# Mutating a nanobody against a YeeU family antitoxin

The target was a YeeU family antitoxin from a type IV toxin-antitoxin system of Enterobacterales.

Target sequence: MTPCFGARLVQEGNRLHYLADRAGIRGRFSDADAYHLDQAFPLLMKQLELMLTSGELNPRHQHTVTLYAKGLTCKADTLGSCGYVYLAVYPTSETKK

Starting nanobody: QVQLQESGGGLVQAGGSLRLSCAASGSSIRNALLGWYRQAPGKQRELVAAIDSGRDTVYANSVKGRFTISRDNAANTVYLQMNSLKPEDTAVYYCNVELLRYGYPSQDYWGQGTQVTVSS

Co-folded model of the target and the binder:
């Protein structure tokens, strides 16, 4: 499945900041997907913040976590020592868990 | 500019309840992401709960089932109902209002905090 949105996030303390990295990718969303992402994105970022605080997401380790927000599937990949999180968001394919 | 005033903190016995309020002025919270954070001595500030404009919510695992965030847009106020309080919930609680811009990071506003102390 091809993601409909990709971003690079950077850790600052217990929070992640959106670095904004795929303007061209954003322009490829359908209007409906773009609207859906904008509605879901605030809570998605809060879920990531909770996972960072719990240690479930650790940018200093190489791993992937999967999370769900408002019908969107999100994968957050880390590469270890750089403190970056690479977010990929996929179109809605399932209603809920 | 948004100004935030928390209230409702205090001293309570374990198992008790408190309701925190955060009144906003200067701008409407109708389209804002609202949150409660807490900071215990010697620890980093952590997210407790958040509620978006559509009233969908997220909670820290440590408070799920015990705490409820809610919003009253007409009163320009966000609430945190805290039930079954534990000594581990002792902290300064801060409300947070995040005004969102389309597709980009937004401005954060924070209250001064209200102390919650839970005795055993």
């Amino acid at each position: 499945m091809t993601p409909c949105f990709g971003a690079r996030l950077v850790q600052e303390g217990n929070r992640l900041h959106y670095l904004a990295d795929r303007a061209g990718i954003r322009g490829r969303f359908s209007d409906a997907d773009a609207y859906h992402l904008d509605q879901a994105f605030p809570l998605l970022m809060k879920q990531l913040e909770l996972m960072l605080t719990s240690g479930e997401l650790n940018p200093r380790h190489q791993h992937t976590v999967t999370l769900y927000a408002k019908g969107l599937t999100c994968k957050a990949d880390t590469l270890g020592s750089c403190g970056y999180v690479y977010l990929a968001v996929y179109p809605t394919s399932e209603t809920k868990k | 500019q948004v100004q935030l005033q928390e209230s409702g903190g205090g001293l309570v016995q374990a198992g008790g309840s408190l309701r925190l309020s955060c009144a906003a002025s200067g701008s409407s919270i109708r389209n804002a992401l609202l949150g409660w954070y807490r900071q215990a001595p010697g620890k980093q500030r952590e997210l407790v709960a958040a509620i978006d404009s559509g009233r969908d919510t997220v909670y820290a695992n440590s408070v799920k089932g015990r705490f409820t965030i809610s919003r009253d847009n007409a009163a320009n106020t966000v609430y945190l109902q805290m039930n079954s309080l534990k000594p581990e919930d002792t902290a300064v609680y801060y409300c947070n209002v995040e005004l969102l811009r389309y597709g980009y990071p937004s401005q954060d506003y924070w209250g001064q905090g209200t102390q919650v102390t839970v005795s055993s």

All structures and binding outcomes here were predicted, not measured. Numbering runs sequentially along each chain, following no antibody scheme, and mutated positions are always the binder's.

The starting binder lay against a target helix, with its L33, L47, A50, V58 and L100 covering the stretch from target P42 to L50. Binder E98 formed a salt bridge with target K46, D108 with target R15, and both D52 and D56 with target K70. From the binder's framework, Y37 hydrogen-bonded to target K46 and E49, and Q44 to target N14.

1. The first design changed D to F at position 56, N to G at 96 and Y to D at 102. Binder D56 had paired with target K70, N96 had grazed target K46, and Y102 had lacked a steady partner. Computationally, it bound far less favorably than the start. No reliable pose emerged, so the cause stayed unclear.

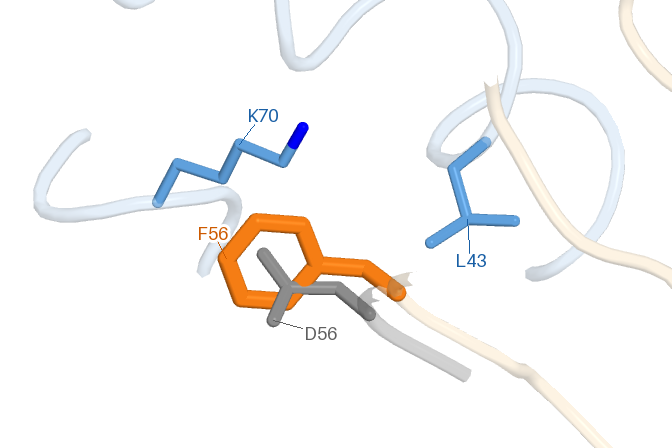
D to F at position 56 near target L43 and K70, with the old side chain gray, the new orange and target residues blue. Throughout, dashed lines are the polar contacts of just the one model drawn; the description keeps to bonds found in a majority of the models.

2. E to D at position 98 shortened the partner of target K46, and G to S at 103 replaced a glycine brushing target D38. The prediction was essentially no change from the best design so far. Neither new residue held a contact, but binder Y102 and Y104 reached target Y18 and L19, perhaps compensating.

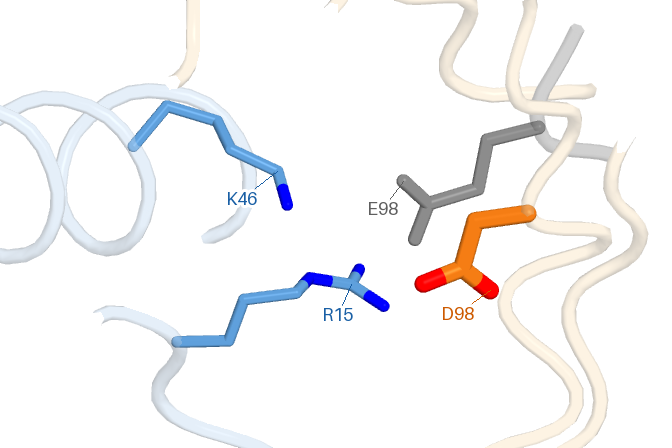
E to D at position 98, with target R15 and K46.

3. L to P at position 33, D to F at 52 and D to T at 108 altered contacts with target P42 and K46, L43 and K70, and R15, respectively. The combination was predicted to roughly preserve affinity. Binder F52 lay against target P42, L43 and K46, so nonpolar packing may have offset the lost salt bridges.

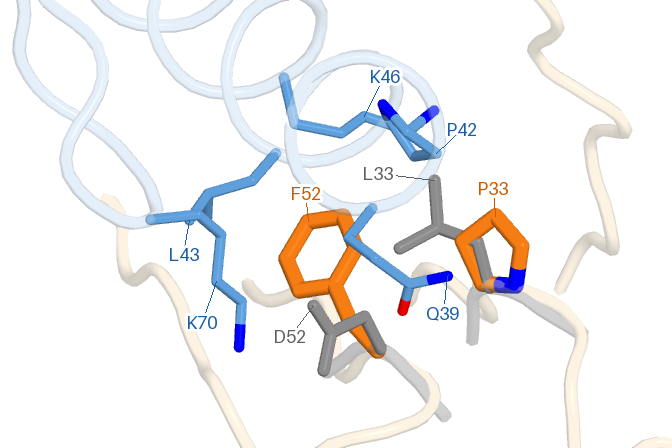
D to F at position 52 and L to P at 33, with target P42, L43, K46 and K70.

4. This design changed A to M at position 50, D to S at 52 and Y to E at the unengaged 102. Binder A50 had touched target K46, and D52 target L43 and K70. It showed much poorer predicted binding, with no dependable pose. Crowding at 50 and a lost salt bridge were possible causes.

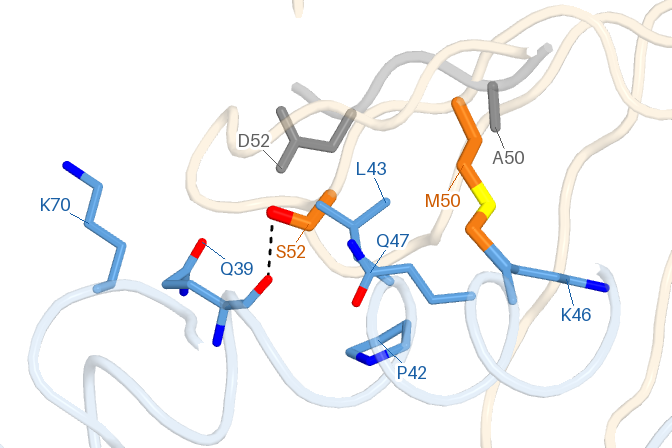
D to S at position 52 and A to M at 50, with target L43, K46 and K70.

5. D to W at position 56 and D to Q at 108 replaced the partners of target K70 and R15, alongside P to G at 105, near target Y18. Computationally, this binder compared unfavorably with the best design so far. Its W56 still touched target K70, but both salt bridges were gone, a likely cost.

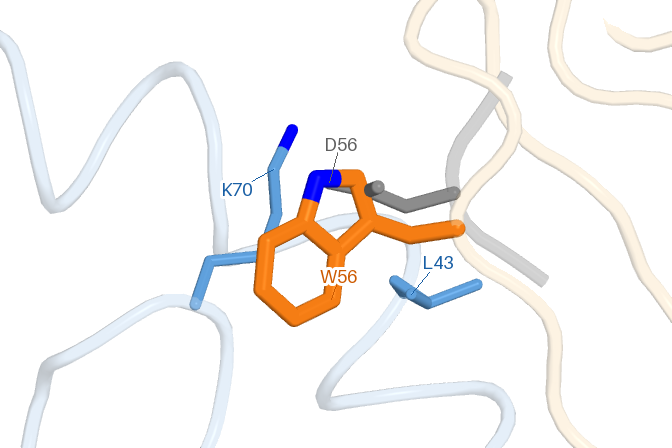
D to W at position 56, with target L43 and K70.

6. D to Q at position 56, Y to I at 59 and L to Y at 100 changed residues beside target K70, L50 and P42, respectively. Predicted binding stayed about level. Binder Y100 spread across target F41, P42 and M45, possibly balancing the charge lost at 56.

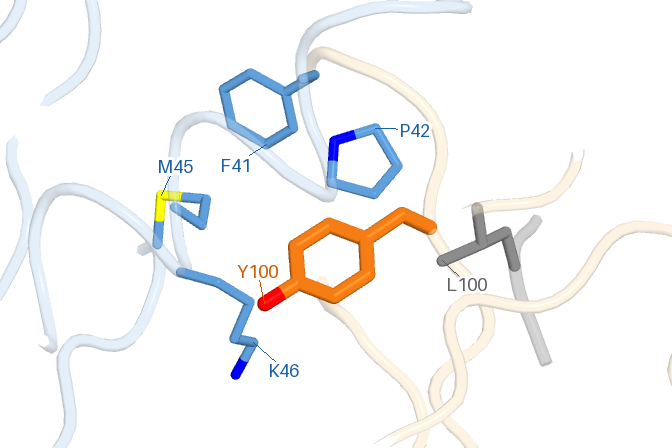
L to Y at position 100, with target F41, P42 and M45.

7. Y to F at position 102 and G to S at 103 altered a CDR3 stretch that had only grazed target D38. The pair was modelled as affinity-preserving. Binder F102 settled against target F5, L37, D38 and F41, and the contacts did not explain why this brought no gain.

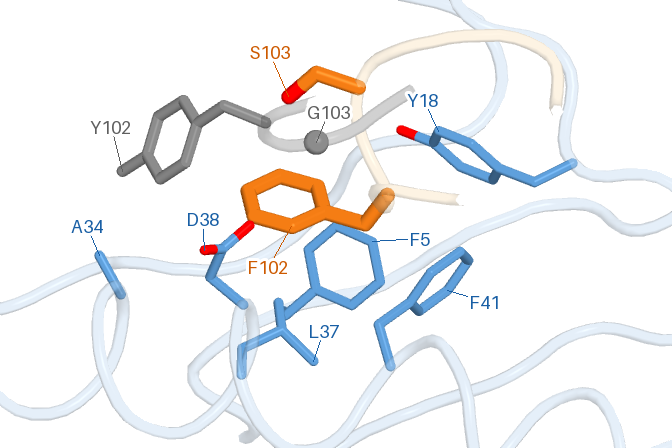
Y to F at position 102 and G to S at 103 near target F5, L37, D38 and F41, with the old binder overlaid on the new pose.

8. L to F at position 33 enlarged a residue resting on target P42 and K46, while G to E at 103 added an acid near target D38. The design showed poorer predicted binding. Binder F33 also reached target L43, and E103 found no partner. Either bulk or charge repulsion could have been responsible.

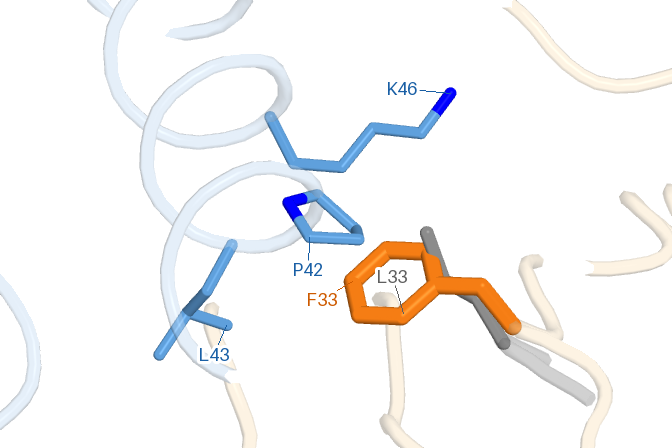
L to F at position 33, with target P42, L43 and K46.

9. A to Y at position 50, against target K46, came with Y to I at 104, which had brushed target Y18. In the model, this design bound less favorably than the best so far. Binder Y50 touched target K46 while binder L33 lost that contact, suggesting crowding, though I104 also disengaged.

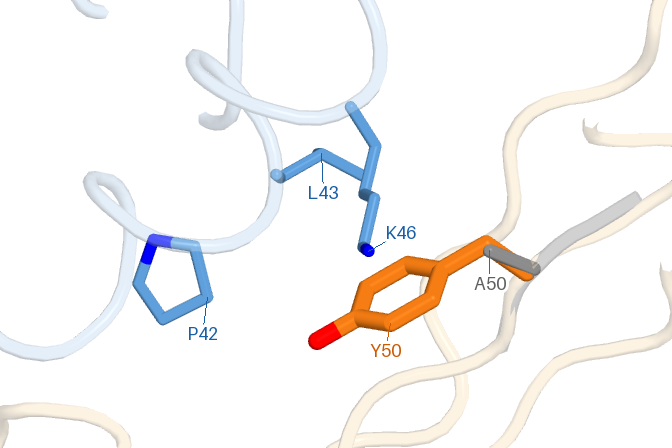
A to Y at position 50, with target P42, L43 and K46.

10. D to K at position 56 reversed the charge facing target K70, and Y to R at 59 added another positive charge near target L50. The prediction was a large regression. No trustworthy pose was found, although repulsion between the lysines was plausible.

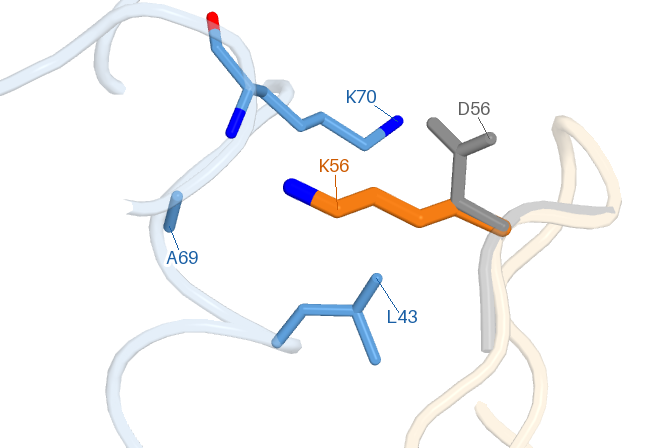
D to K at position 56, overlaid on the earlier pose, with target L43, A69 and K70.

11. L to F at position 33, on target P42 and K46, was combined with P to W at 105, near target Y18, and D to V at 108, the partner of target R15. Together they were predicted to lower affinity sharply. Binder W105 met target P42 and M45, but V108 lost target R15 and A50 lost target K46. The larger rings may have disturbed the fit.

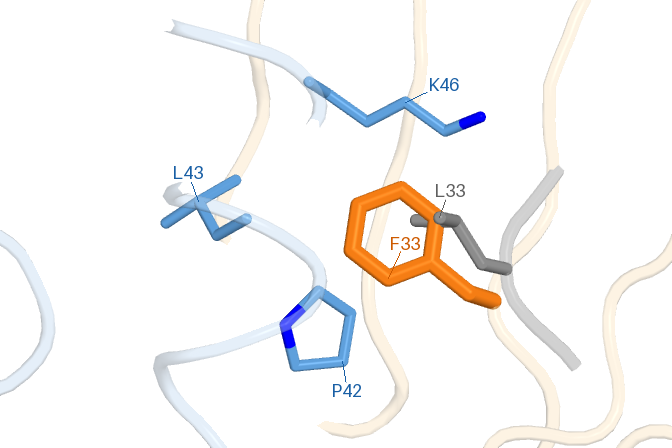
L to F at position 33, beside target P42, L43 and K46.

12. L to V at position 33 trimmed the residue on target P42 and K46, alongside L to F at the unengaged 99 and G to Y at 103, near target D38. This design showed better predicted binding, and all three mutations were carried forward. Binder V33 kept its contacts, F99 made no steady ones, and Y103 only skimmed the target. The benefit may have been indirect, since binder L100 gained target F41 and M45, and binder R101 paired with target D38.

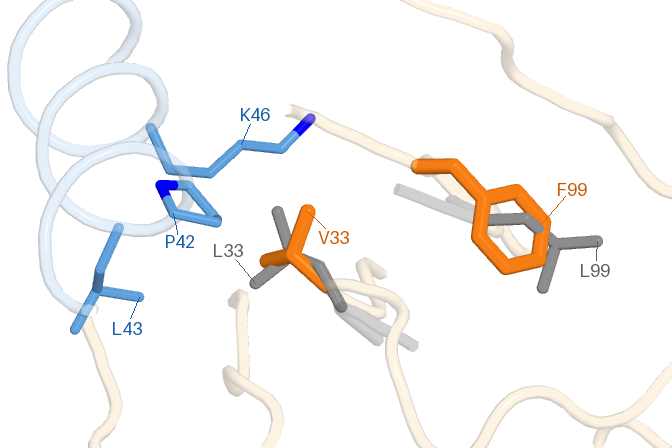
L to V at position 33 and L to F at 99, with target P42, L43 and K46.

13. Y to L at position 59, near target L50, accompanied E to Q at 98 and D to W at 108. Both acids had bridged to target R15, and E98 also to target K46. Computationally, binding was far weaker than for design 12. The replacements made only glancing contacts, so the lost charge pairing probably mattered.

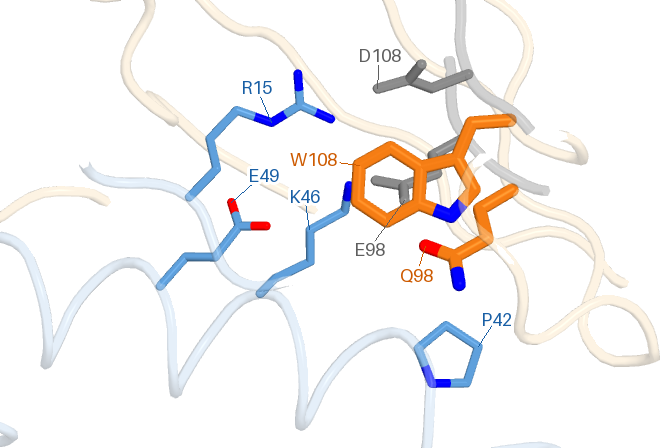
E to Q at position 98 and D to W at 108, with target R15, P42, K46 and E49.

14. Y to V at position 59 and P to V at 105 replaced residues lightly touching target L50 and A20. The prediction was an improvement on design 12, and both mutations were kept. Binder V105 and Y103 packed against target Y18, and binder N96 hydrogen-bonded to target K46, although the recent gains at binder L100 and R101 disappeared. Removing proline may have let CDR3 resettle.

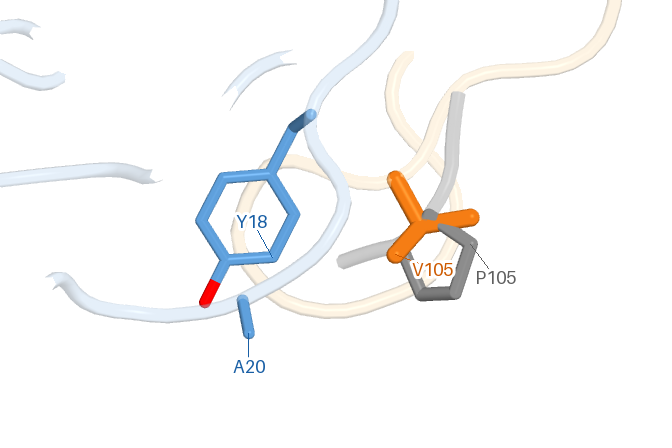
P to V at position 105, with target Y18 and A20.

15. V to L at position 33, Y to G at 103 and V to P at 105 restored starting residues. Binder V33 had touched target P42 and K46, Y103 target Y18 and D21, and V105 target Y18. The reversal was modelled as affinity-lowering relative to design 14. Binder L33 held its contacts while CDR3 largely released target Y18, the likelier cause.

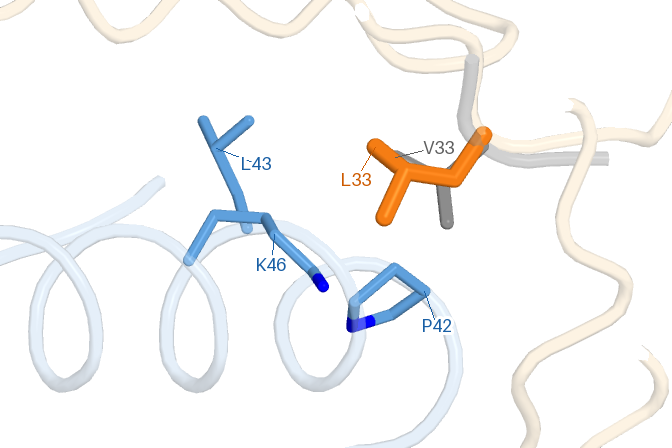
V to L at position 33, with target P42, L43 and K46.

16. S to F at position 53, near target Q39, came with Y to E at 104. That tyrosine had nestled among target F5, Y18, L37 and F41 and hydrogen-bonded to target D38. The design showed poorer predicted binding. Binder F53 packed against target Q39 and P42, but E104 merely grazed target Y18, presumably ill-suited to a greasy patch bordered by an acid.

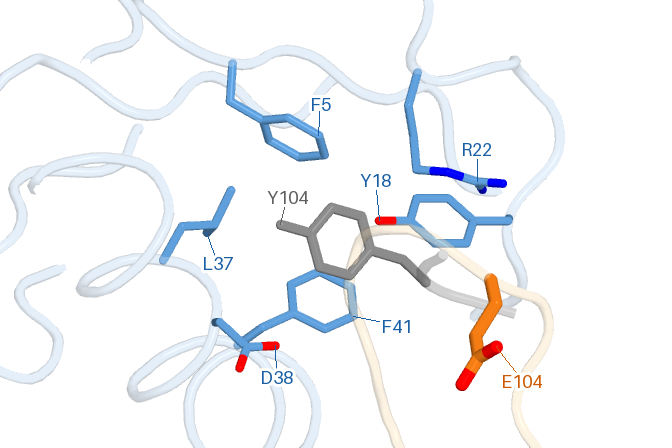
Y to E at position 104, with target F5, Y18, L37, D38 and F41.

17. Y to G at position 104 removed the same ring, alongside V to Y at 59, near target L50, and E to D at 98, the partner of target R15 and K46. Computationally, this binder compared unfavorably with design 14. Its D98 kept both salt bridges whereas G104 held no contact, pointing to the missing ring.

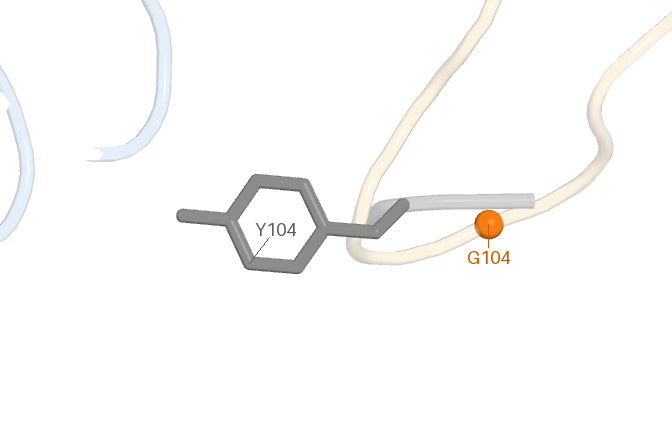
Y to G at position 104, with the old binder overlaid on the new pose.

18. N to D at position 96 charged a residue hydrogen-bonded to target K46, and V to L at 105 enlarged one on target Y18. The prediction was a large regression from the best design so far. Binder D96 gained a salt bridge to target K46 and L105 kept its contact, but binder Y103 lost target Y18 and D21. Either mutation might have shifted the loop.

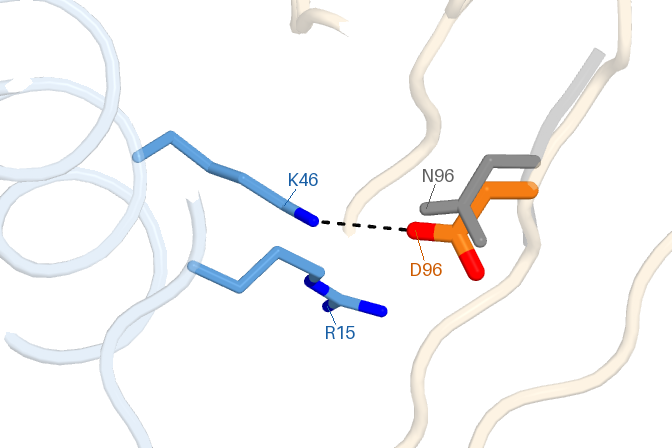
N to D at position 96, with target R15 and K46.

Design 14 was the best overall, with a confidently modelled interface and far better predicted binding than the start. It carried V33, V59, F99, Y103 and V105.

Final nanobody: QVQLQESGGGLVQAGGSLRLSCAASGSSIRNAVLGWYRQAPGKQRELVAAIDSGRDTVVANSVKGRFTISRDNAANTVYLQMNSLKPEDTAVYYCNVEFLRYYYVSQDYWGQGTQVTVSS

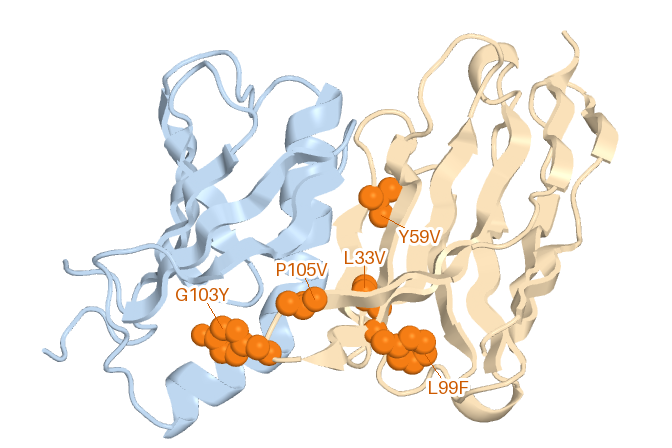
The final complex, with the target pale blue, the binder pale orange and side chains that differ from the start as orange spheres.

For this target, the predictions favored compact nonpolar side chains along the P42 to L50 helix, supplied by binder V33, L47, A50, V58 and L100. They also favored acids at binder 98 and 108 facing target R15 and K46. Acids at binder 52 and 56 suited target K70, although some designs lost salt bridges without penalty. In CDR3, the favored arrangement put N96 by target K46, Y103 and V105 against target Y18, and Y104 among target F5, L37 and F41.

The predictions argued against bulk at binder 33 or 50, a positive charge at 56, acids at 102 to 104, and neutralizing 98 and 108 together. Because mutations always came in groups, each of these preferences remains an inference.